Scientist: The target is large ribosomal subunit protein uL23: MDAKINYPVISEKAVNMIETQNKITFIVTKDATKPEVKKAVEDRYKVKVEKVNMLRDMNGRKKAIVKLTKEFKASELASKIGMI

The starting antibody Fv, numbered sequentially along each chain, is: VH: QVQLQQSDAELVKPGASVKISCKASGYTFTFQVIHWVKQKPEQGLEWIGYIIIEYGQTKYNEKFKGKATLTADKSSSTAYMQLNSLTSEDSAVYFCKMGSENYWGQGTTLTVSS VL: DIVMTQSQKFMSTSLGNRVSVTCKASQNRNLIVAWFQQKPGQSPKTLIYSASNRASGVPDRFTGSGSGTDFTLTINNVQSEDLAEYFCQQHSSLPRTFGGGTKLEIK

The predicted pose of the binder on its target:
């Protein structure tokens, strides 16, 4: 089960990173690790992940900023999941 | 195939409330982001807000705060938009949509008349 | 709010021609623009998302371009089924906002 990823972040900053940096931002579970998020994104969406950065927001929610490899457009994925 | 089915047209009196539904089916994603759009024939299109069905997370266009309330029922994959204190300015066709592909609902016509 | 302006409300063209629908943003905010087609009595239909990506089933004669504040939907080799109204939308700044629309007539 891929319960590590909750939902996408649809802020101006997150949406702009889709086009400018090939990155999609998700809210993830508190116990999610970078390898778990990478695997979950790759398995669910059939893409390749270059890197994952983790941070917490002001409300204590854990964010994963997921950069796709250049062979995969983050904008295409974001469109399919309803971010844009 | 993804489908968005909206509830039927509504004819209501000023001051009433209405709840429009949008049932999503045929998708394979773990969550659904449903956007709501208002269309008046002479005034074009306005974005109302979105809801993520599975989590209830919402964001509103400031213009529609207090007018629209977005809710969802995860078990039926249905998003709802309640419109309150209706006036003739709320008469419009309301669409739900998901993603950029052709995942638009068929529209729900709301007519507010005395 | 970002105002999206489609200065041409109506356009008329002939079959096979090339036509460009323009959309101007009130601010340069690294906007990402989508384009929609709406035929009378129908729901809008996504043509272009994320500036230049065609939605599934959209012919390659539809292309999106532009940056900054100036965005263009180009329809090459116009066909009779292209009779519709065309709307731009920026979908990176909140609230998301639409242009006023451009109605295309084909003679």
């Amino acid at each position: 089960m891929d319960a590590k990823i909750n939902y996408p972040v649809i802020s101006e900053k997150a949406v702009n990173m889709i086009e400018t940096q090939n990155k999609i931002t998700f809210i993830v579970t508190k116990d999610a690790t970078k390898p778990e998020v990478k695997k979950a994104v790759e398995d669910r969406y059939k893409v390749k992940v270059e890197k994952v950065n983790m941070l917490r927001d002001m409300n204590g929610r854990k964010k994963a900023i997921v950069k796709l490899t250049k062979e995969f457009k983050a904008s295409e994925l974001a469109s399919k999941i309803g971010m844009i | 195939q993804v489908q968005l089915q909206q509830s039927d047209a509504e004819l209501v009196k000023p001051g009433a409330s209405v709840k429009i539904s949008c049932k999503a089916s045929g998708y394979t994603f773990t969550f659904q982001v449903i956007h709501w759009v208002k269309q008046k024939p002479e005034q074009g299109l306005e974005w109302i807000g979105y809801i993520i069905i599975e989590y209830g997370q919402t964001k509103y266009n400031e213009k529609f705060k207090g007018k629209a309330t977005l809710t969802a029922d995860k078990s039926s994959s249905t998003a709802y938009m309640q419109l309150n204190s209706l006036t003739s300015e709320d008469s419009a066709v309301y669409f739900c949509k998901m993603g950029s592909e052709n995942y638009w609902g068929q529209g729900t016509t709301l007519t507010v008349s005395s | 709010d970002i105002v999206m302006t489609q200065s041409q409300k109506f356009m008329s063209t002939s079959l096979g021609n090339r036509v460009s629908v323009t959309c101007k943003a009130s601010q340069n905010r690294n906007l990402i623009v989508a384009w929609f087609q709406q035929k009378p009595g129908q729901s809008p239909k996504t043509l272009i998302y994320s500036a230049s990506n065609r939605a599934s089933g959209v012919p390659d004669r539809f292309t999106g371009s532009g940056s900054g504040t100036d965005f263009t939907l180009t329809i090459n080799n116009v066909q009779s089924e292209d009779l519709a109204e065309y709307f731009c939308q920026q979908h990176s700044s909140l609230p998301r906002t639409f242009g006023g629309g451009t109605k295309l007539e084909i003679k």

Colleague: Every structure and binding change here is a computational prediction, not an observation.

Scientist: The first step takes VH Val33 to Ser, VL Ile32 to Asp and VL Leu94 to Ile. On the target, the valine rests against Ile10 and Gly82, the isoleucine meets Val15 and Glu19, and the leucine grazes Ile10. Gain, loss or no change?

Colleague: A large predicted loss, with no reliable bound structure. Two nonpolar contacts turn polar, and the aspartate may be repelled by the target's Glu19.

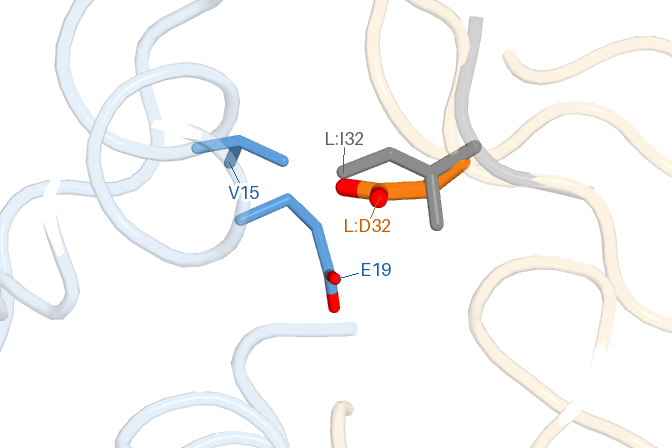
VL Ile32 to Asp, overlaid on the parent's pose near target Val15 and Glu19, with the old side chain gray, the new orange and target residues blue. Throughout, dashed lines are the polar contacts of just the one model drawn; the text follows the consensus of the predictions, so the two can differ.

Scientist: Next are VH Val33 to Leu, VL Arg29 to Ser and VL Tyr49 to Ser. The arginine forms a salt bridge with target Glu12, and the tyrosine, a framework residue, lies against target Ser79. Is this variant a stronger binder than the parent sequence?

Colleague: No, it is predicted to be weaker. VH Leu33 keeps target Ile10 but loses Gly82, and the salt bridge goes. VL Ser49 hydrogen-bonds to target Ser79, perhaps a poor trade for a broad ring.

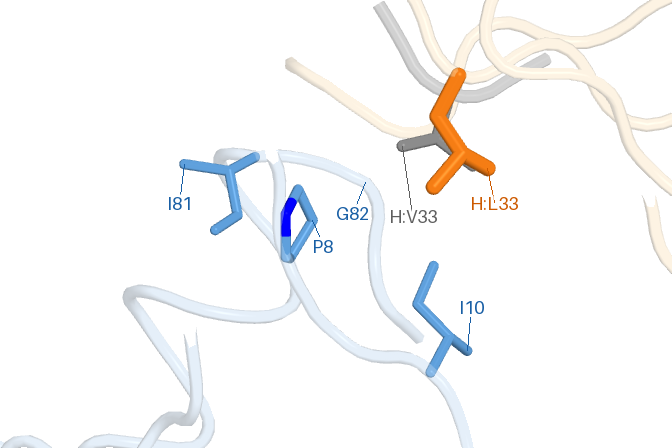
VH Val33 to Leu, with target Pro8, Ile10, Ile81 and Gly82.

Scientist: Would you expect VL Tyr49 to Leu with VL Ser50 to Ile to help? That serine hydrogen-bonds to target Glu19.

Colleague: No, the pair should hinder engagement. VL Leu49 hardly reaches target Ser79. VL Ile50 contacts the target's Glu19, Ser75 and Ile84 but has no hydroxyl to offer, and VL Asn53 loses its bond to target Lys73. The extra packing may not repay the lost polar bonds.

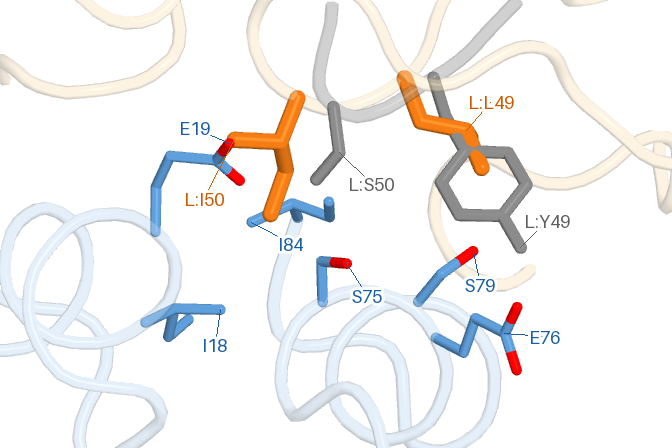
VL Ser50 to Ile and Tyr49 to Leu, with target Glu19, Ser75, Ser79 and Ile84.

Scientist: Rate VH Phe31 to Leu with VL Asn30 to Leu. The phenylalanine covers the target's Tyr7, Pro8 and Ile81, while the asparagine just brushes its Asn16. Helps, hurts or neutral?

Colleague: Neutral in the prediction, so the parent sequence stays. VH Leu31 settles against target Pro8 and Phe26, and VL Leu30 against target Asn16. Leucine seems large and greasy enough to stand in for the ring.

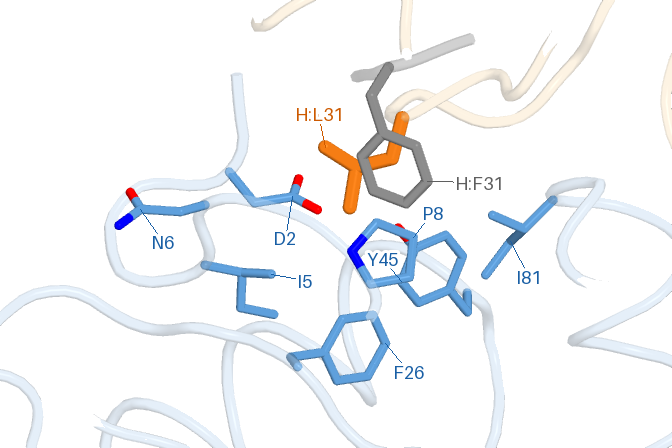
VH Phe31 to Leu, with target Pro8, Phe26 and Ile81.

Scientist: Now take VH Phe29 to Tyr and VL Arg29 to Leu. The phenylalanine nestles against the target's Tyr45, Lys80 and Ile81, and the arginine pairs with its Glu12. Gain, loss or no change?

Colleague: Essentially no predicted change. The tyrosine keeps the same partners, while the leucine finds no lasting contact. The salt bridge looks dispensable, though a new bond from VH Ser100 to the target's Ile84 backbone could be compensating.

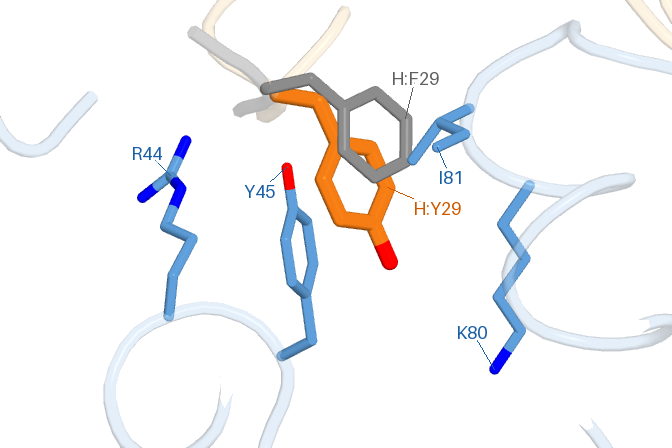
VH Phe29 to Tyr, with target Arg44, Tyr45, Lys80 and Ile81.

Scientist: Consider VL Arg29 to Tyr, VL Ile32 to Arg and VL Leu94 to His, which face the target's Glu12, its Val15 and Glu19, and its Ile10, respectively. Does this bind more strongly?

Colleague: No, more weakly in the model. The tyrosine and the histidine's backbone hydrogen-bond to target Glu12, and the arginine bonds to the backbone of target Val15 and Asn16. However, VL Asn53 lets go of target Lys73 and Ser75. New hydrogen bonds may barely repay the water they displace.

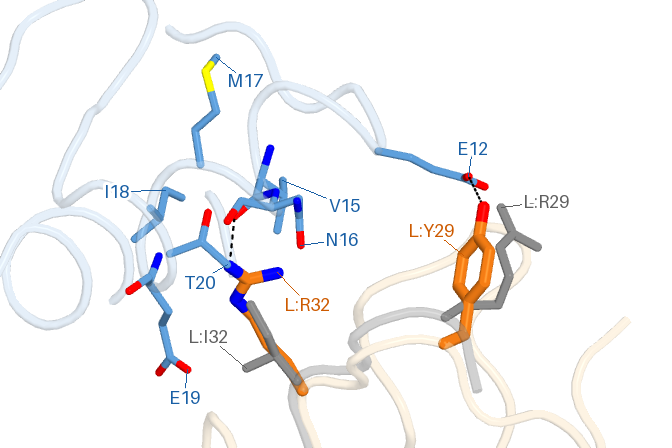
VL Ile32 to Arg and Arg29 to Tyr, with target Glu12, Val15, Asn16 and Glu19.

Scientist: Would you expect VH Phe31 to Tyr, VH Tyr50 to Arg and VL Tyr49 to Phe to help? VH Tyr50 leans on target Ile10, and the other two sit by target Pro8 and Ser79.

Colleague: No, they should hinder engagement severely, and no dependable complex emerges. A charge beside the target's nonpolar Ile10 is a plausible cause, but either added or removed hydroxyl could matter too.

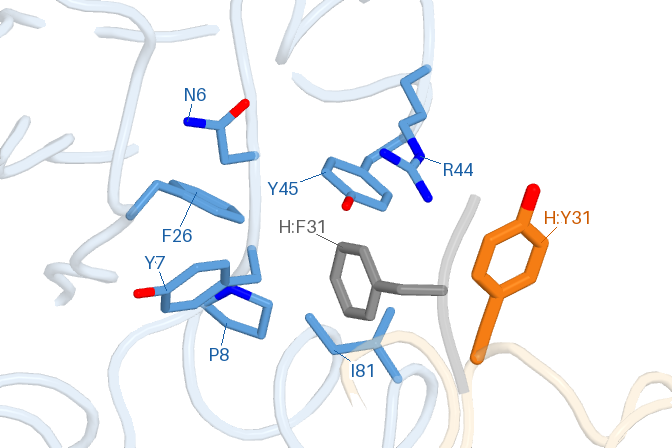
VH Phe31 to Tyr, with target Tyr7, Pro8, Phe26 and Ile81.

Scientist: Rate VH Phe31 to Val with VL Tyr49 to Ser, replacing the rings on the target's Tyr7, Pro8 and Ile81 and on its Ser79.

Colleague: The pair is predicted to hurt. Both small side chains only skim the target, and VH Phe29 loses target Lys80 and Ile81. Valine may be too short where leucine suffices, though the serine could share the blame.

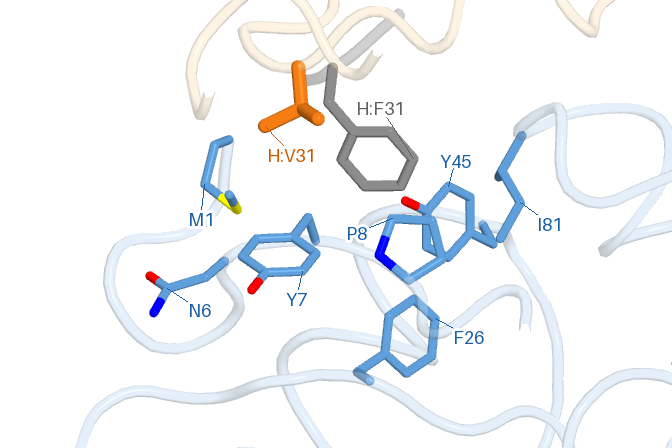
VH Phe31 to Val, with target Asn6, Tyr7, Pro8 and Ile81.

Scientist: The next step combines VH Tyr55 to Leu, VL Tyr49 to Pro and VL Ser50 to Arg. VH Tyr55 lies along target Asn6 and Tyr7 and bonds to the Asn6 backbone; the VL pair meets target Ser79 and Glu19. Gain, loss or no change?

Colleague: A large computed loss, without a trustworthy binding mode. Proline may distort the framework, and arginine may be too bulky for the serine's place, however well its charge suits the target's Glu19.

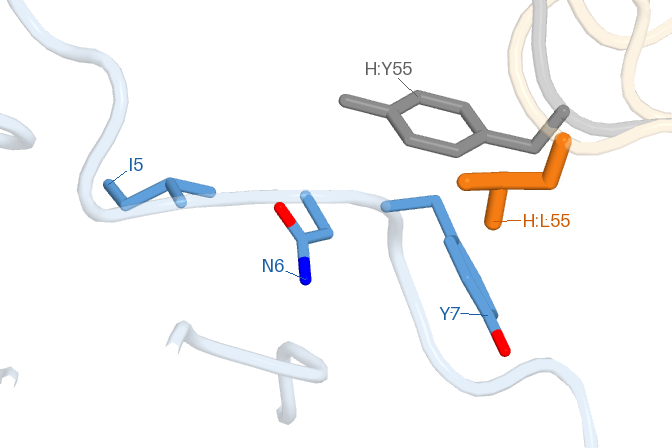
VH Tyr55 to Leu, overlaid on the parent's pose beside target Ile5, Asn6 and Tyr7.

Scientist: What about VH Val33 to Pro, VL Asn30 to Gln and VL Tyr49 to Trp, at the contacts with target Ile10 and Gly82, Asn16, and Ser79? Is that a stronger binder?

Colleague: No, it is predicted to be far weaker, and its placement is uncertain. Proline removes a backbone hydrogen-bond donor and tryptophan may crowd the site, but these are only inferences.

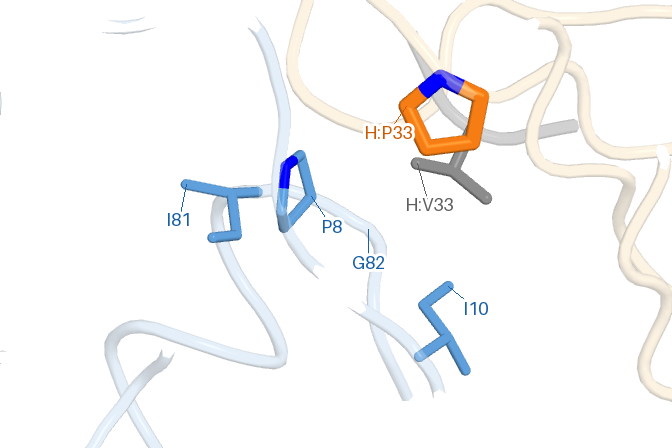
VH Val33 to Pro, with target Pro8, Ile10, Ile81 and Gly82.

Scientist: Would you expect VH Gln57 to Pro with VL Leu94 to Phe to help? The glutamine touches and hydrogen-bonds to target Tyr7, and the leucine scarcely reaches target Ile10.

Colleague: Yes, it should help, and this becomes the parent sequence. VH Pro57 still rests on target Tyr7, without the bond. VL Phe94 spreads across the target's Ile10, Ser11 and Glu12, with a backbone bond to Glu12. The ring probably fills underused space, although the proline may contribute as well.

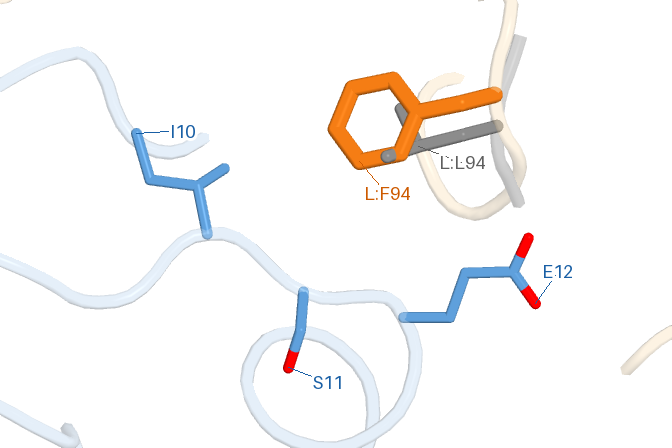
VL Leu94 to Phe, with target Ile10, Ser11 and Glu12.

Scientist: On that parent, rate VH Ile52 to Asp, VH Tyr55 to Leu and VL Tyr49 to Asn. The isoleucine contacts target Tyr7, and the tyrosines cover target Asn6 and Tyr7, and Ser79.

Colleague: They hurt badly in the prediction. The leucine and asparagine keep their partners, but VH Asp52 makes only glancing contact with target Tyr7 and Pro8. That nonpolar patch probably disfavors a charge.

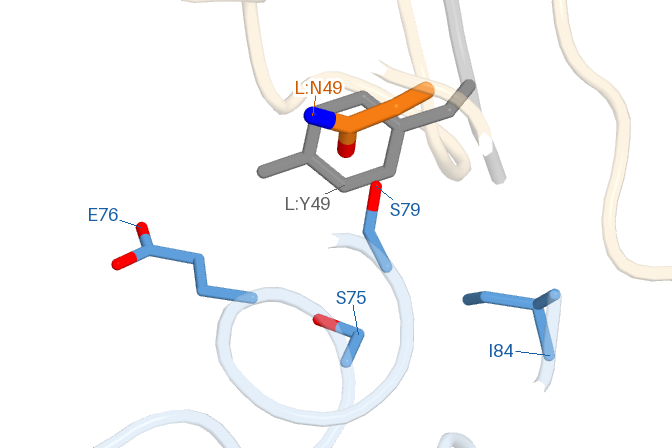
VL Tyr49 to Asn, with target Ser75, Glu76, Ser79 and Ile84.

Scientist: Then come VH Gln32 to Tyr, VH Ser100 to Ala and VL His91 to Ala. The glutamine has no stable partner, the serine hydrogen-bonds to the backbone of target Ser79 and Ile84, and the histidine touches that Ile84. Gain, loss or no change?

Colleague: A predicted gain, and all three substitutions enter the parent sequence. VH Tyr32 stays off the target, and VH Ala100 gives up the bonds. VL Ala91 still meets target Ile84, now joined by VL Ile32. Smaller, less polar neighbors may seat that isoleucine better, but no single substitution can take the credit.

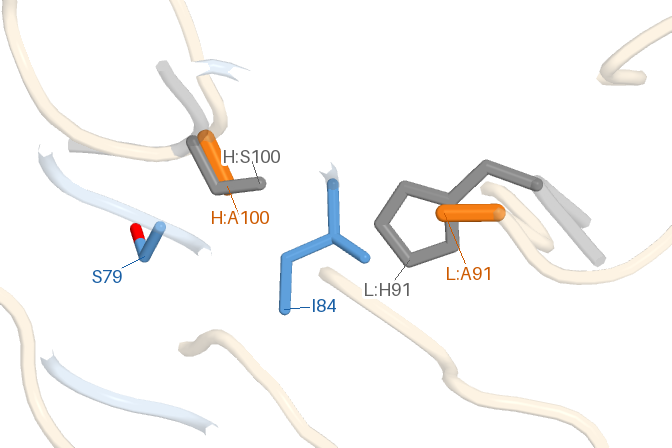
VH Ser100 to Ala and VL His91 to Ala, with target Ser79 and Ile84.

Scientist: Take VH Glu101 to His and VL Ser50 to Pro. The glutamate lies against target Lys80, and the serine bonds to target Glu19. Is this stronger than the new parent sequence?

Colleague: No, it is expected to be weaker. The histidine still touches target Lys80 but lacks the complementary charge, and the proline trades the hydrogen bond for contact with target Ile84. VH Phe29 and Phe31 also lose some of their usual partners, suggesting a shifted fit.

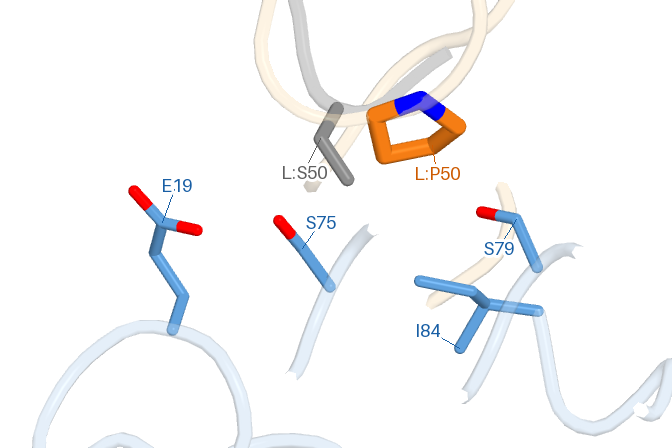
VL Ser50 to Pro, with target Glu19, Ser75, Ser79 and Ile84.

Scientist: Would you expect VH Tyr55 to Phe, VL Ser92 to Thr and VL Ser93 to Ala to help? Here the tyrosine bonds to target Asn6 and covers Asn6 and Tyr7. Both serines graze target Glu12, and VL Ser92 also its Val15.

Colleague: No, predicted engagement seems unaffected, so the parent sequence stays. VH Phe55 keeps the packing, VL Thr92 meets target Val15, and VL Phe94 loses target Glu12. The tyrosine's hydroxyl appears optional.

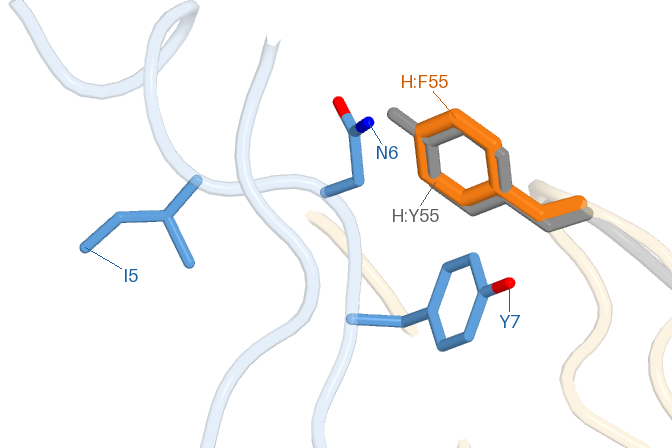
VH Tyr55 to Phe, with target Ile5, Asn6 and Tyr7.

Scientist: Rate VH Pro57 to Trp with VL Tyr49 to Lys. The proline sits on target Tyr7, and the tyrosine now spans target Glu76 and Ser79.

Colleague: They are predicted to hurt greatly, leaving no credible bound arrangement. Tryptophan may not fit, and flexible lysine may replace a flat ring poorly despite the acid nearby.

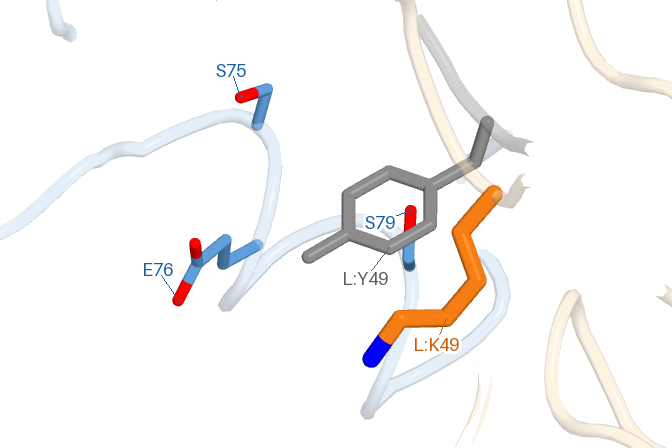
VL Tyr49 to Lys, with target Ser75, Glu76 and Ser79.

Scientist: Which design comes out best?

Colleague: The one carrying VH Gln32 to Tyr, Gln57 to Pro and Ser100 to Ala, with VL His91 to Ala and Leu94 to Phe. It is predicted to bind better than the start, with moderate confidence in the interface. Its sequence is: VH: QVQLQQSDAELVKPGASVKISCKASGYTFTFYVIHWVKQKPEQGLEWIGYIIIEYGPTKYNEKFKGKATLTADKSSSTAYMQLNSLTSEDSAVYFCKMGAENYWGQGTTLTVSS VL: DIVMTQSQKFMSTSLGNRVSVTCKASQNRNLIVAWFQQKPGQSPKTLIYSASNRASGVPDRFTGSGSGTDFTLTINNVQSEDLAEYFCQQASSFPRTFGGGTKLEIK

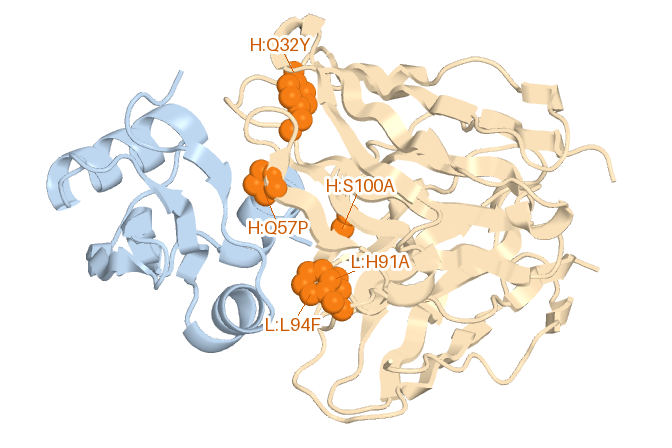
The final complex, with the target pale blue, the binder pale orange and side chains that differ from the start as orange spheres.

Scientist: So what does this target want from a binder?

Colleague: The predictions favor nonpolar cover for the target's Tyr7, Pro8, Ile10 and Ile81. That means a ring at VH 29, phenylalanine or leucine at VH 31, rings at VH 50 and 55, and compact VH Val33, Ile52 and Pro57. VL Phe94 extends the cover over target Ile10, while VL Ile32 and small VL Ala91 accommodate target Ile84.

The favored polar contacts are VL Ser50 with target Glu19, VL Asn53 with target Lys73, and VH Glu101 beside target Lys80. VH His35 and VL Arg96 bond to the backbone of target Gly82 and Met83, though neither is varied. The VL Arg29 salt bridge seems less important.

Avoid charges on the nonpolar patches, and be wary of replacing VH Val33, VL Tyr49 or VL Ser50. Every variant that alters one of them is predicted to bind less well, although always in company with other substitutions.